# Mutating a minibinder against a bacterial alanyl-tRNA synthetase family protein

The target was a bacterial protein containing an alanyl-transfer RNA synthetase family profile domain.

Target sequence: MEEKKTPEAPVLNAHNKEEHRPSHTCEHIVNQTMIRLFGCGRSVSAHIERKKSKLDYRLDRRPTDEEVKRLEEAVNEVIARHLPVTTEYITQEEARGRFDLARLPEDASETVRVVHVGDYDECLCIGAHVENTAEIGTFRILSHDWDEERKVWRMRFKLV

Starting binder sequence: SEEDHRELDRIIERIKEEKGLDLSPLSRREQYSLFMPYKRMGKLEKLYEAFRYHVRQWYAANGR

Structure prediction before any mutation:
């Protein structure tokens, strides 16, 4: 059976856990920190959950243990700044040159949602977030893997 | 402005009554930030579909 209409409004229910807002906002901080430390792009895949979250990054090489420790420290430094987290809608015209619009679907609205983590990060995002980084807690890297064939670094984290 | 907020209130009430769209997934700040671009562009006739689209995106991201 083919799907022939726009998706119906979802029902918040027992099928899915509510997205963990602190971890989702933390993801944004990790993305910007990865950009600053490694010169890479934002994560190419993300799975955000309360107990454990996973982020995949395309990198030229495996990070060293020292670099991983540096990442953890840098993210926690940003969290400790207690930055406001805000959202706004802007036009795609206003977004052009500031954000990569290539991932927008062809039927996307003329307006896009931007999430700001203080003056540290801004990105297009439709998910739920905290209102201040003080709500995030402490970022802890649990484990990480390197896929040499794909050049993908997967990092797992939790908040304590 | 206060006038813009009153205009937004009237539009939201009309959308609720005529279209049945619940905008509670979007905060008042978000509703206003979405309204103002369409007002400035002179495209308020597109505002309902924009609200509907972003509410659906919110549910897709937050309720599934």
């Amino acid at each position: 059976m083919e799907e022939k209409k726009t998706p119906e409004a979802p029902v918040l229910n027992a099928h899915n856990k509510e997205e963990h807002r602190p971890s989702h906002t933390c993801e944004h901080i990790v993305n910007q920190t990865m950009i600053r430390l490694f010169g890479c792009g934002r994560s190419v895949s993300a799975h955000i959950e309360r107990k454990k979250s996973k982020l995949d990054y395309r990198l030229d090489r495996r990070p060293t243990d020292e670099e991983v420790k540096r990442l953890e420290e840098a993210v926690n430094e940003v969290i400790a700044r207690h930055l406001p987290v805000t959202t706004e809608y802007i036009t795609q015209e206003e977004a052009r040159g500031r954000f990569d619009l290539a991932r927008l679907p062809e039927d996307a609205s003329e307006t896009v949602r931007v999430v700001h983590v203080g003056d540290y990060d801004e990105c297009l995002c439709i998910g739920a977030h905290v209102e201040n980084t003080a709500e995030i807690g402490t970022f802890r890297i649990l484990s990480h893997d390197w896929d040499e064939e794909r050049k993908v670094w997967r990092m797992r984290f939790k908040l304590v | 402005s206060e006038e813009d907020h009153r205009e937004l209130d009237r539009i939201i009430e009309r959308i609720k009554e005529e279209k049945g769209l619940d905008l509670s997934p979007l905060s008042r700040r978000e509703q206003y930030s979405l309204f103002m671009p369409y007002k400035r562009m002179g495209k308020l006739e597109k505002l309902y579909e924009a609200f509907r689209y972003h509410v659906r995106q919110w549910y897709a991201a937050n309720g599934r």

All structures and outcomes described here were predicted by computer, and none was confirmed by experiment.

## Trial 1. Leu34Phe

Leu34, in the binder's second helix, rested against target Tyr89 and Thr111. With Leu34Phe, predicted binding was far weaker, and the starting design remained the template. The variant could not be placed reliably on the target, perhaps because a rigid ring did not fit the space that leucine filled.

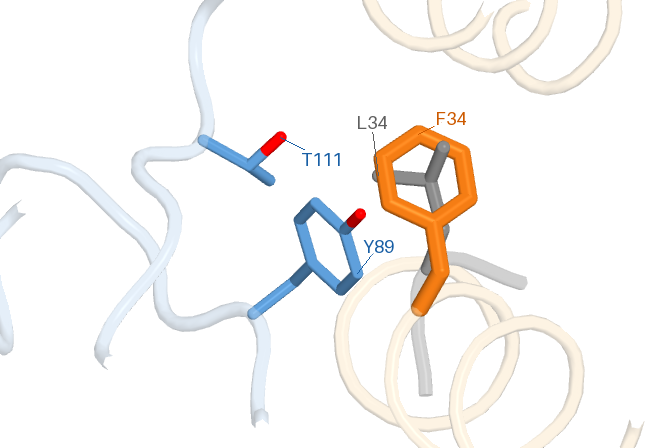
Leu34Phe beside target Tyr89 and Thr111, with the old side chain in gray, the new one in orange and target residues in blue. Dashes in these pictures mark polar contacts in a single prediction; a bond that most other predictions lack is treated as absent in the text.

## Trial 2. Tyr38Asn

Tyr38Asn shortened a second-helix residue that hydrogen-bonded to target Ser109 and Thr111 and packed against the latter. Computed binding went down sharply, and the mutation was dropped. No dependable complex emerged. Asparagine can form hydrogen bonds, but it probably lacked tyrosine's reach and packing surface.

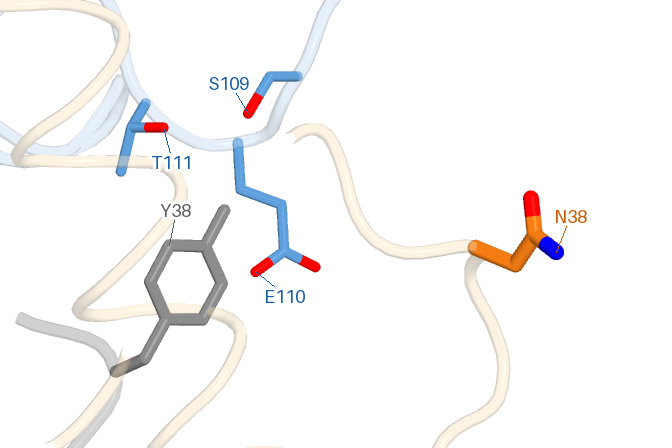
Tyr38Asn overlaid on the template's pose, with target Ser109, Glu110 and Thr111.

## Trial 3. Leu34Met/Arg56Glu

Leu34Met replaced the leucine lying against target Tyr89 and Thr111, while Arg56Glu reversed a third-helix charge with no regular target partner. The pair was expected to hurt binding and was not kept. The binder's placement became uncertain. Flexible methionine may have fitted less snugly than leucine, but either mutation could have been responsible.

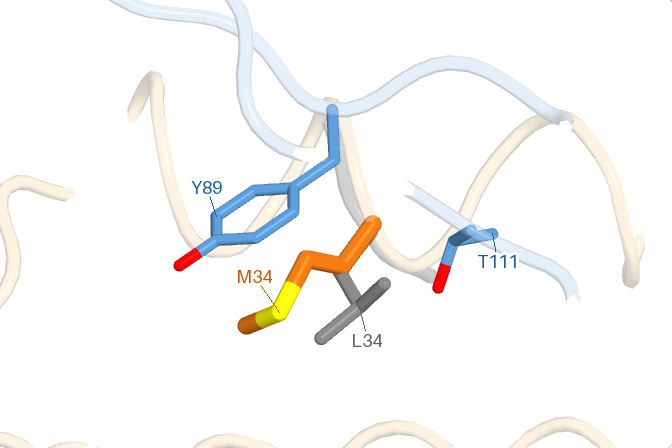
Leu34Met overlaid on the template's pose, with target Tyr89 and Thr111.

## Trial 4. His54Leu

His54, in the binder's third helix, touched target Tyr89 and Ser109 and hydrogen-bonded to the backbone and side chain of Thr111. His54Leu made predicted binding much weaker and was discarded. Its contacts could not be assigned, but a likely cause was that leucine's side chain cannot form hydrogen bonds.

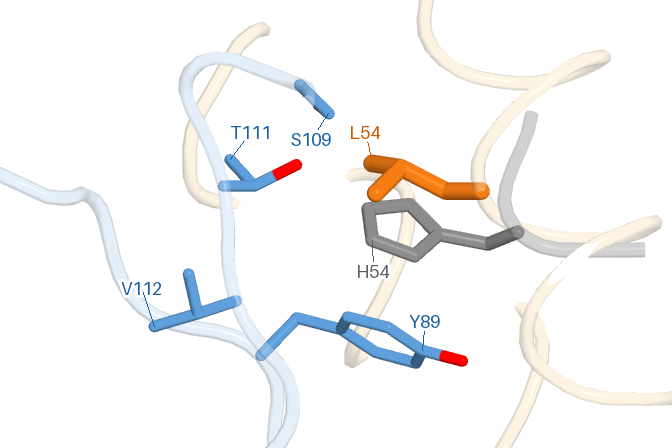
His54Leu overlaid on the template's pose, with target Tyr89, Ser109, Thr111 and Val112.

## Trial 5. Lys46Arg/Ala50Gln

On the binder's third helix, Lys46 formed a salt bridge with target Glu110, and Ala50 grazed target Ser109 and Thr111. Computed binding fell with Lys46Arg/Ala50Gln, so the template stood. No trustworthy arrangement was found. Arginine preserved the charge, making crowding by glutamine plausible, although neither mutation was tried alone.

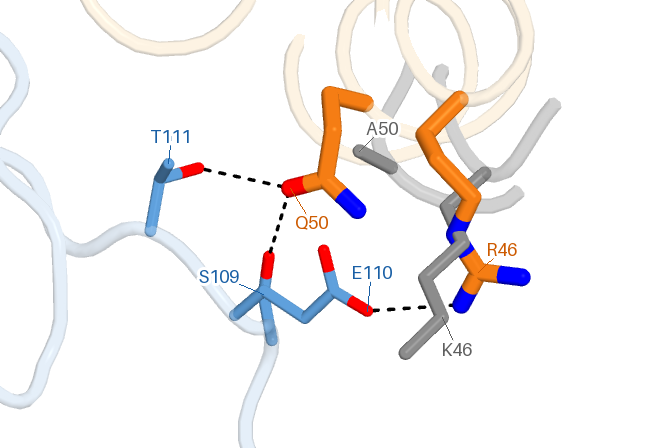
Lys46Arg/Ala50Gln with target Ser109, Glu110 and Thr111.

## Trial 6. Glu30Tyr

Glu30, in the binder's second helix, hydrogen-bonded to target Thr87, lay against Tyr89 and formed a salt bridge with Arg113. Glu30Tyr was expected to hurt binding badly and was rejected. The bound structure was unreliable, possibly because a bulky, neutral ring could not replace the carboxylate facing arginine.

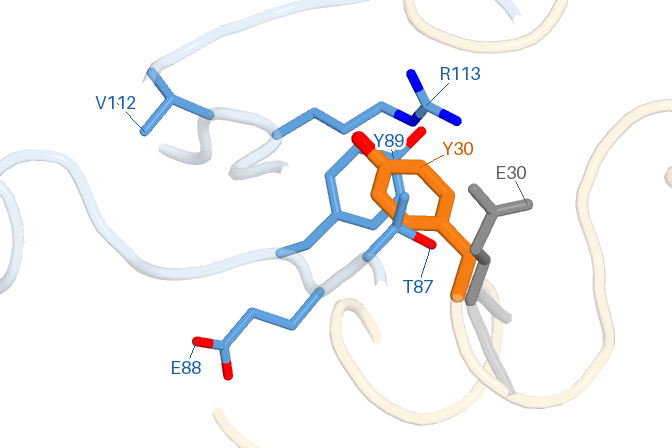
Glu30Tyr overlaid on the template's pose, with target Thr87, Glu88, Tyr89, Val112 and Arg113.

## Trial 7. Leu34Glu/Tyr59Met/Ala60Met

Leu34Glu/Tyr59Met/Ala60Met changed the leucine against target Tyr89 and Thr111, along with two third-helix residues lacking stable target contacts. Predicted binding was far weaker, and all three mutations were set aside. The variant had no well-defined placement. Burying a charge at position 34 was a likely cost, though the methionines may have contributed.

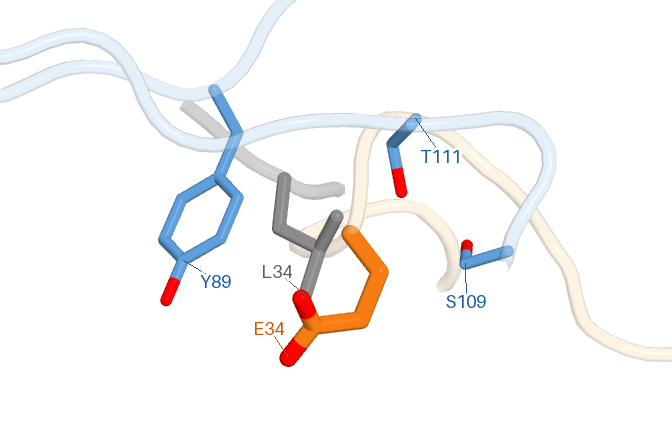
Leu34Glu overlaid on the template's pose, with target Tyr89, Ser109 and Thr111.

## Trial 8. His5Asn/Arg56Ala/Gly63Arg

His5Asn/Arg56Ala/Gly63Arg altered the binder's first helix, third helix and terminal loop, respectively, at positions with no consistent target contact. Computed binding went up, and this variant became the template. Asn5 and Ala56 stayed off the interface, while Arg63 brushed target His15, Asn16 and Lys17. Such faint contact neither explained the gain nor singled out one mutation.

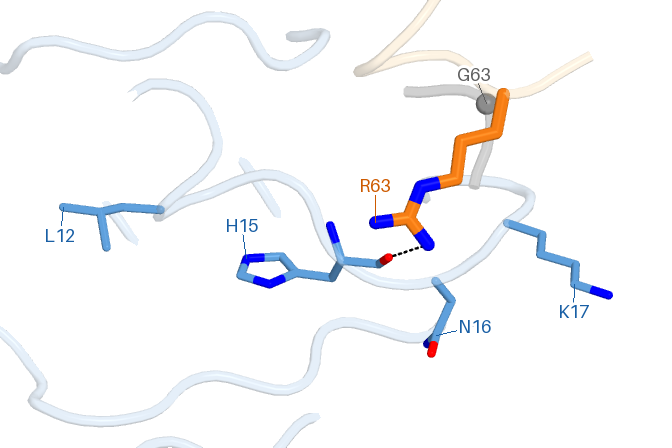
Gly63Arg with target Leu12, His15, Asn16 and Lys17.

## Trial 9. Arg63Lys

Arg63Lys exchanged the loop arginine that skimmed target His15, Asn16 and Lys17 for another positive residue. Predicted binding was stronger, and the mutation was carried forward. Lys63 made only glancing contact with target Glu18. Charge attraction may have helped, but the contact was too slight to establish a cause.

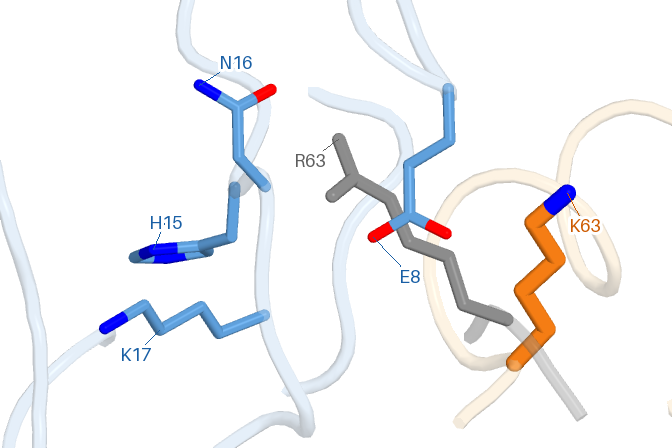
Arg63Lys with target Glu8, His15, Asn16 and Lys17.

## Trial 10. Pro37Val/Ala60Glu

Binder Pro37, in the second helix, lightly touched target Tyr89, Thr91 and Thr111, whereas binder Ala60 had no regular partner. Pro37Val/Ala60Glu was expected to help binding and entered the template.

Val37 packed against target Tyr89, while Glu60 made no lasting contact. The binder shifted, losing the packing of Ser33 against target Glu88 and the salt bridge from Lys46 to target Glu110. Valine may have improved packing and restored helical hydrogen bonding, but its effect was not separated from glutamate's.

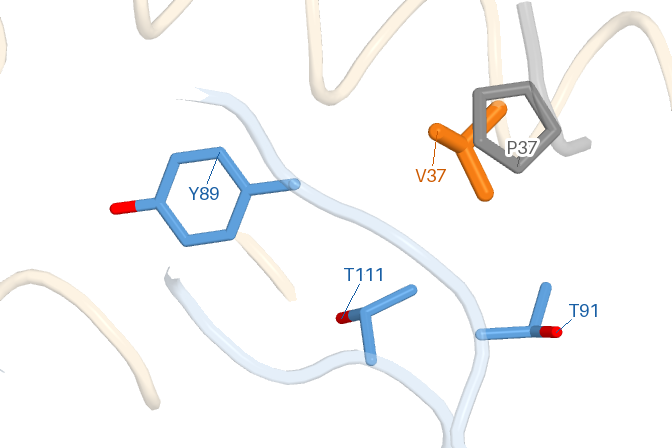
Pro37Val with target Tyr89, Thr91 and Thr111.

## Trial 11. Gln57Glu

Gln57Glu put a negative charge on a third-helix residue resting against target Ile126. Computed binding rose, and the mutation was retained. Glu57 kept that contact. Elsewhere, binder Leu21 met target Pro7, and binder Arg52 gained packing against target Lys4 and a hydrogen bond to the Lys5 backbone. The benefit may therefore have been indirect, through the target's N-terminal loop.

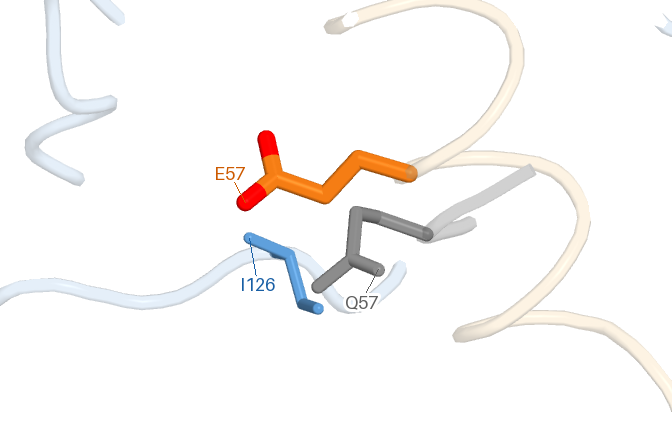
Gln57Glu with target Ile126.

## Trial 12. Tyr53Ile

Tyr53, in the binder's third helix, lay across target Ala108 and Ser109. Predicted binding was weaker with Tyr53Ile, so tyrosine stayed. Ile53 reached only Ser109. Binder Leu21 and Arg52 also parted from target Pro7, and Arg52 lost its bond to the target's Lys5 backbone. The broad ring probably covered its loop better and steadied other contacts.

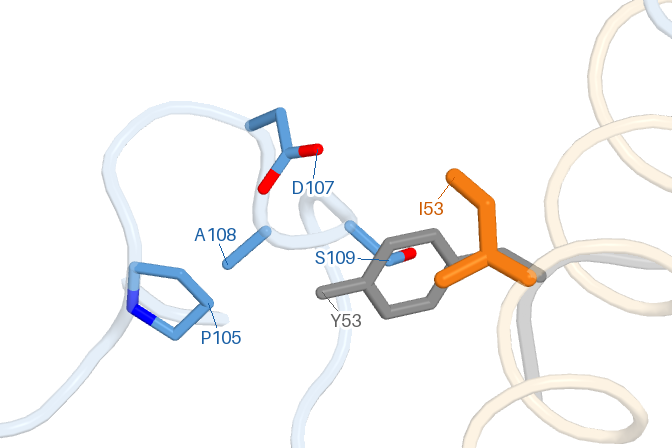
Tyr53Ile with target Pro105, Asp107, Ala108 and Ser109.

## Trial 13. Arg29Ser

Arg29Ser trimmed a second-helix side chain that just reached target Thr86 and Thr87. Computed binding was essentially unchanged, and the template kept arginine. Ser29 still grazed Thr87, suggesting that neither length nor charge mattered much at this edge.

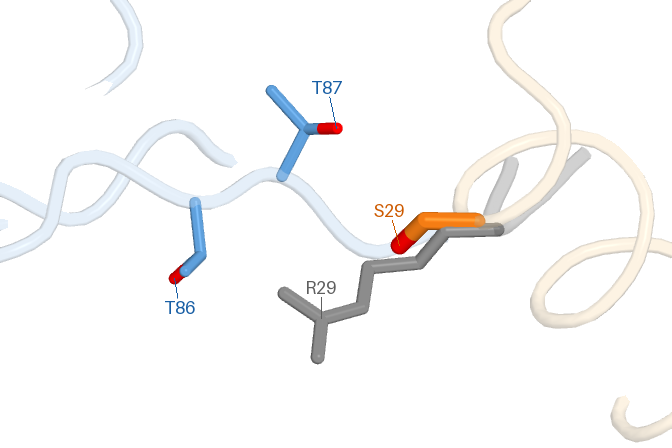
Arg29Ser with target Thr86 and Thr87.

## Trial 14. Leu34Tyr

Leu34Tyr placed a phenol ring where leucine met target Tyr89 and Thr111. Computed binding dropped steeply, and leucine was retained. No credible bound arrangement resulted. As with phenylalanine, the site seemed unable to accommodate an aromatic side chain.

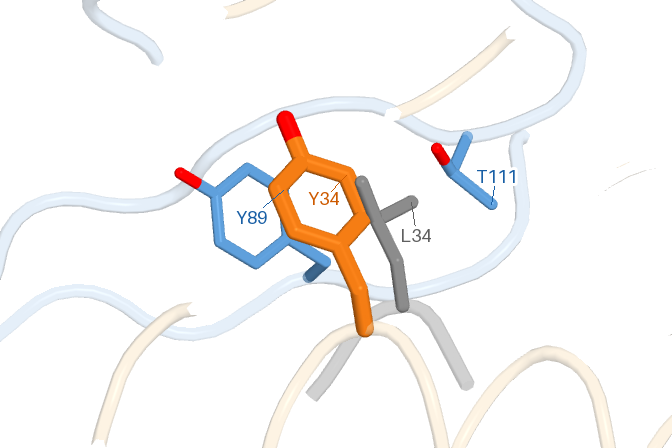
Leu34Tyr with target Tyr89 and Thr111.

## Trial 15. Lys43His

In the template, binder loop residue Lys43 formed a salt bridge with target Glu110. Lys43His was expected to hurt binding and was not adopted.

His43 had no stable partner, and the binder moved. Its Ser33 regained packing against target Glu88, but Leu21 left target Pro7, Met41 left target Thr91, and Tyr38 lost its hydrogen bond to target Ser109. Histidine, shorter and mostly uncharged, probably could not hold the binder in position as lysine had.

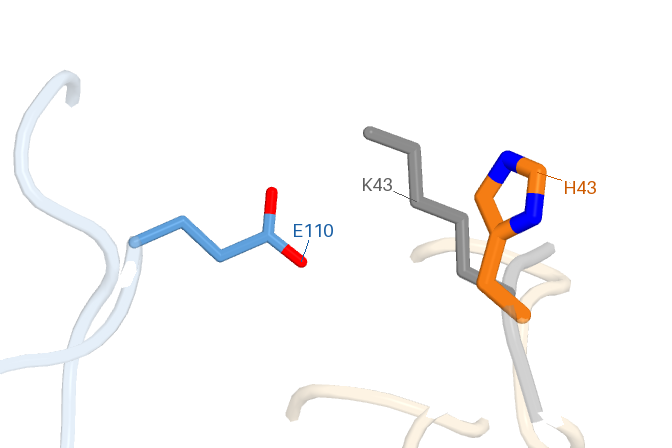
Lys43His with target Glu110.

## Trial 16. Arg52Lys

Binder Arg52, in the third helix, touched target Pro7 and the similarly charged Lys4, and hydrogen-bonded to the Lys5 backbone. Arg52Lys left predicted binding about the same, and the template was kept. Lys52 had no persistent contact, and binder Leu21, Val55 and Ala56 all separated from target Pro7. These contacts may have been worth little, or reduced charge repulsion may have offset their loss.

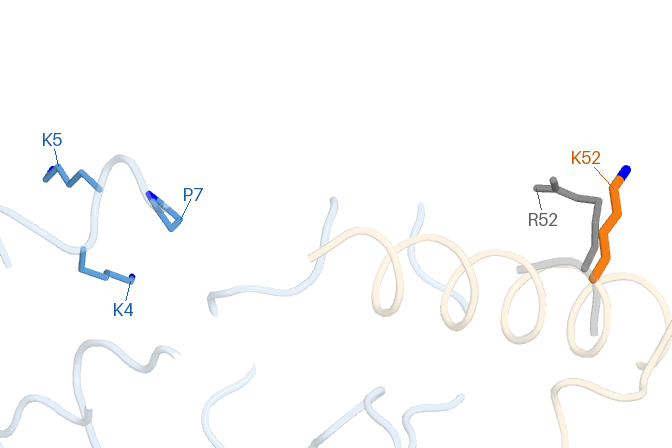
Arg52Lys with target Lys4, Lys5 and Pro7.

## The final design and what the target favors

The best design was the template from trial 11, carrying His5Asn/Pro37Val/Arg56Ala/Gln57Glu/Ala60Glu/Gly63Lys. Its predicted binding was far stronger than that of the starting design.

Final binder sequence: SEEDNRELDRIIERIKEEKGLDLSPLSRREQYSLFMVYKRMGKLEKLYEAFRYHVAEWYEANKR

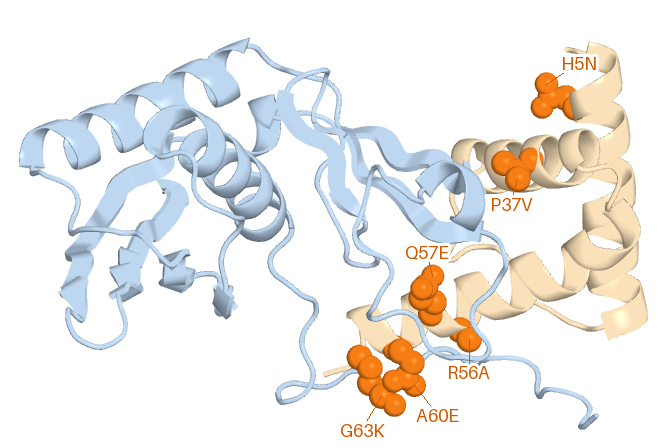
The final complex, with the target in pale blue, the binder in pale orange and side chains that differ from the start as orange spheres.

The predictions favored a close fit around target Tyr89 and Thr111, with leucine at binder position 34 and the hydrogen-bonding rings of Tyr38 and His54. Around that center they favored complementary charges, with Glu30 facing target Arg113 and Lys43 facing target Glu110, and a broad ring at position 53.

Glu57 and Lys63 each improved predicted binding as single mutations, while Val37 was tested only with Glu60. In the final model, Val37 rested against target Thr111 and Lys63 against target Pro10. Binder positions 29 and 52 tolerated the substitutions tried.

The predictions argued against aromatic rings at positions 30 and 34, a short side chain at 38, aliphatic replacements at 53 and 54, and loss of the positive charge at 43. Methionine or glutamate at 34 and glutamine at 50 also looked unfavorable, though each was tried only alongside other mutations.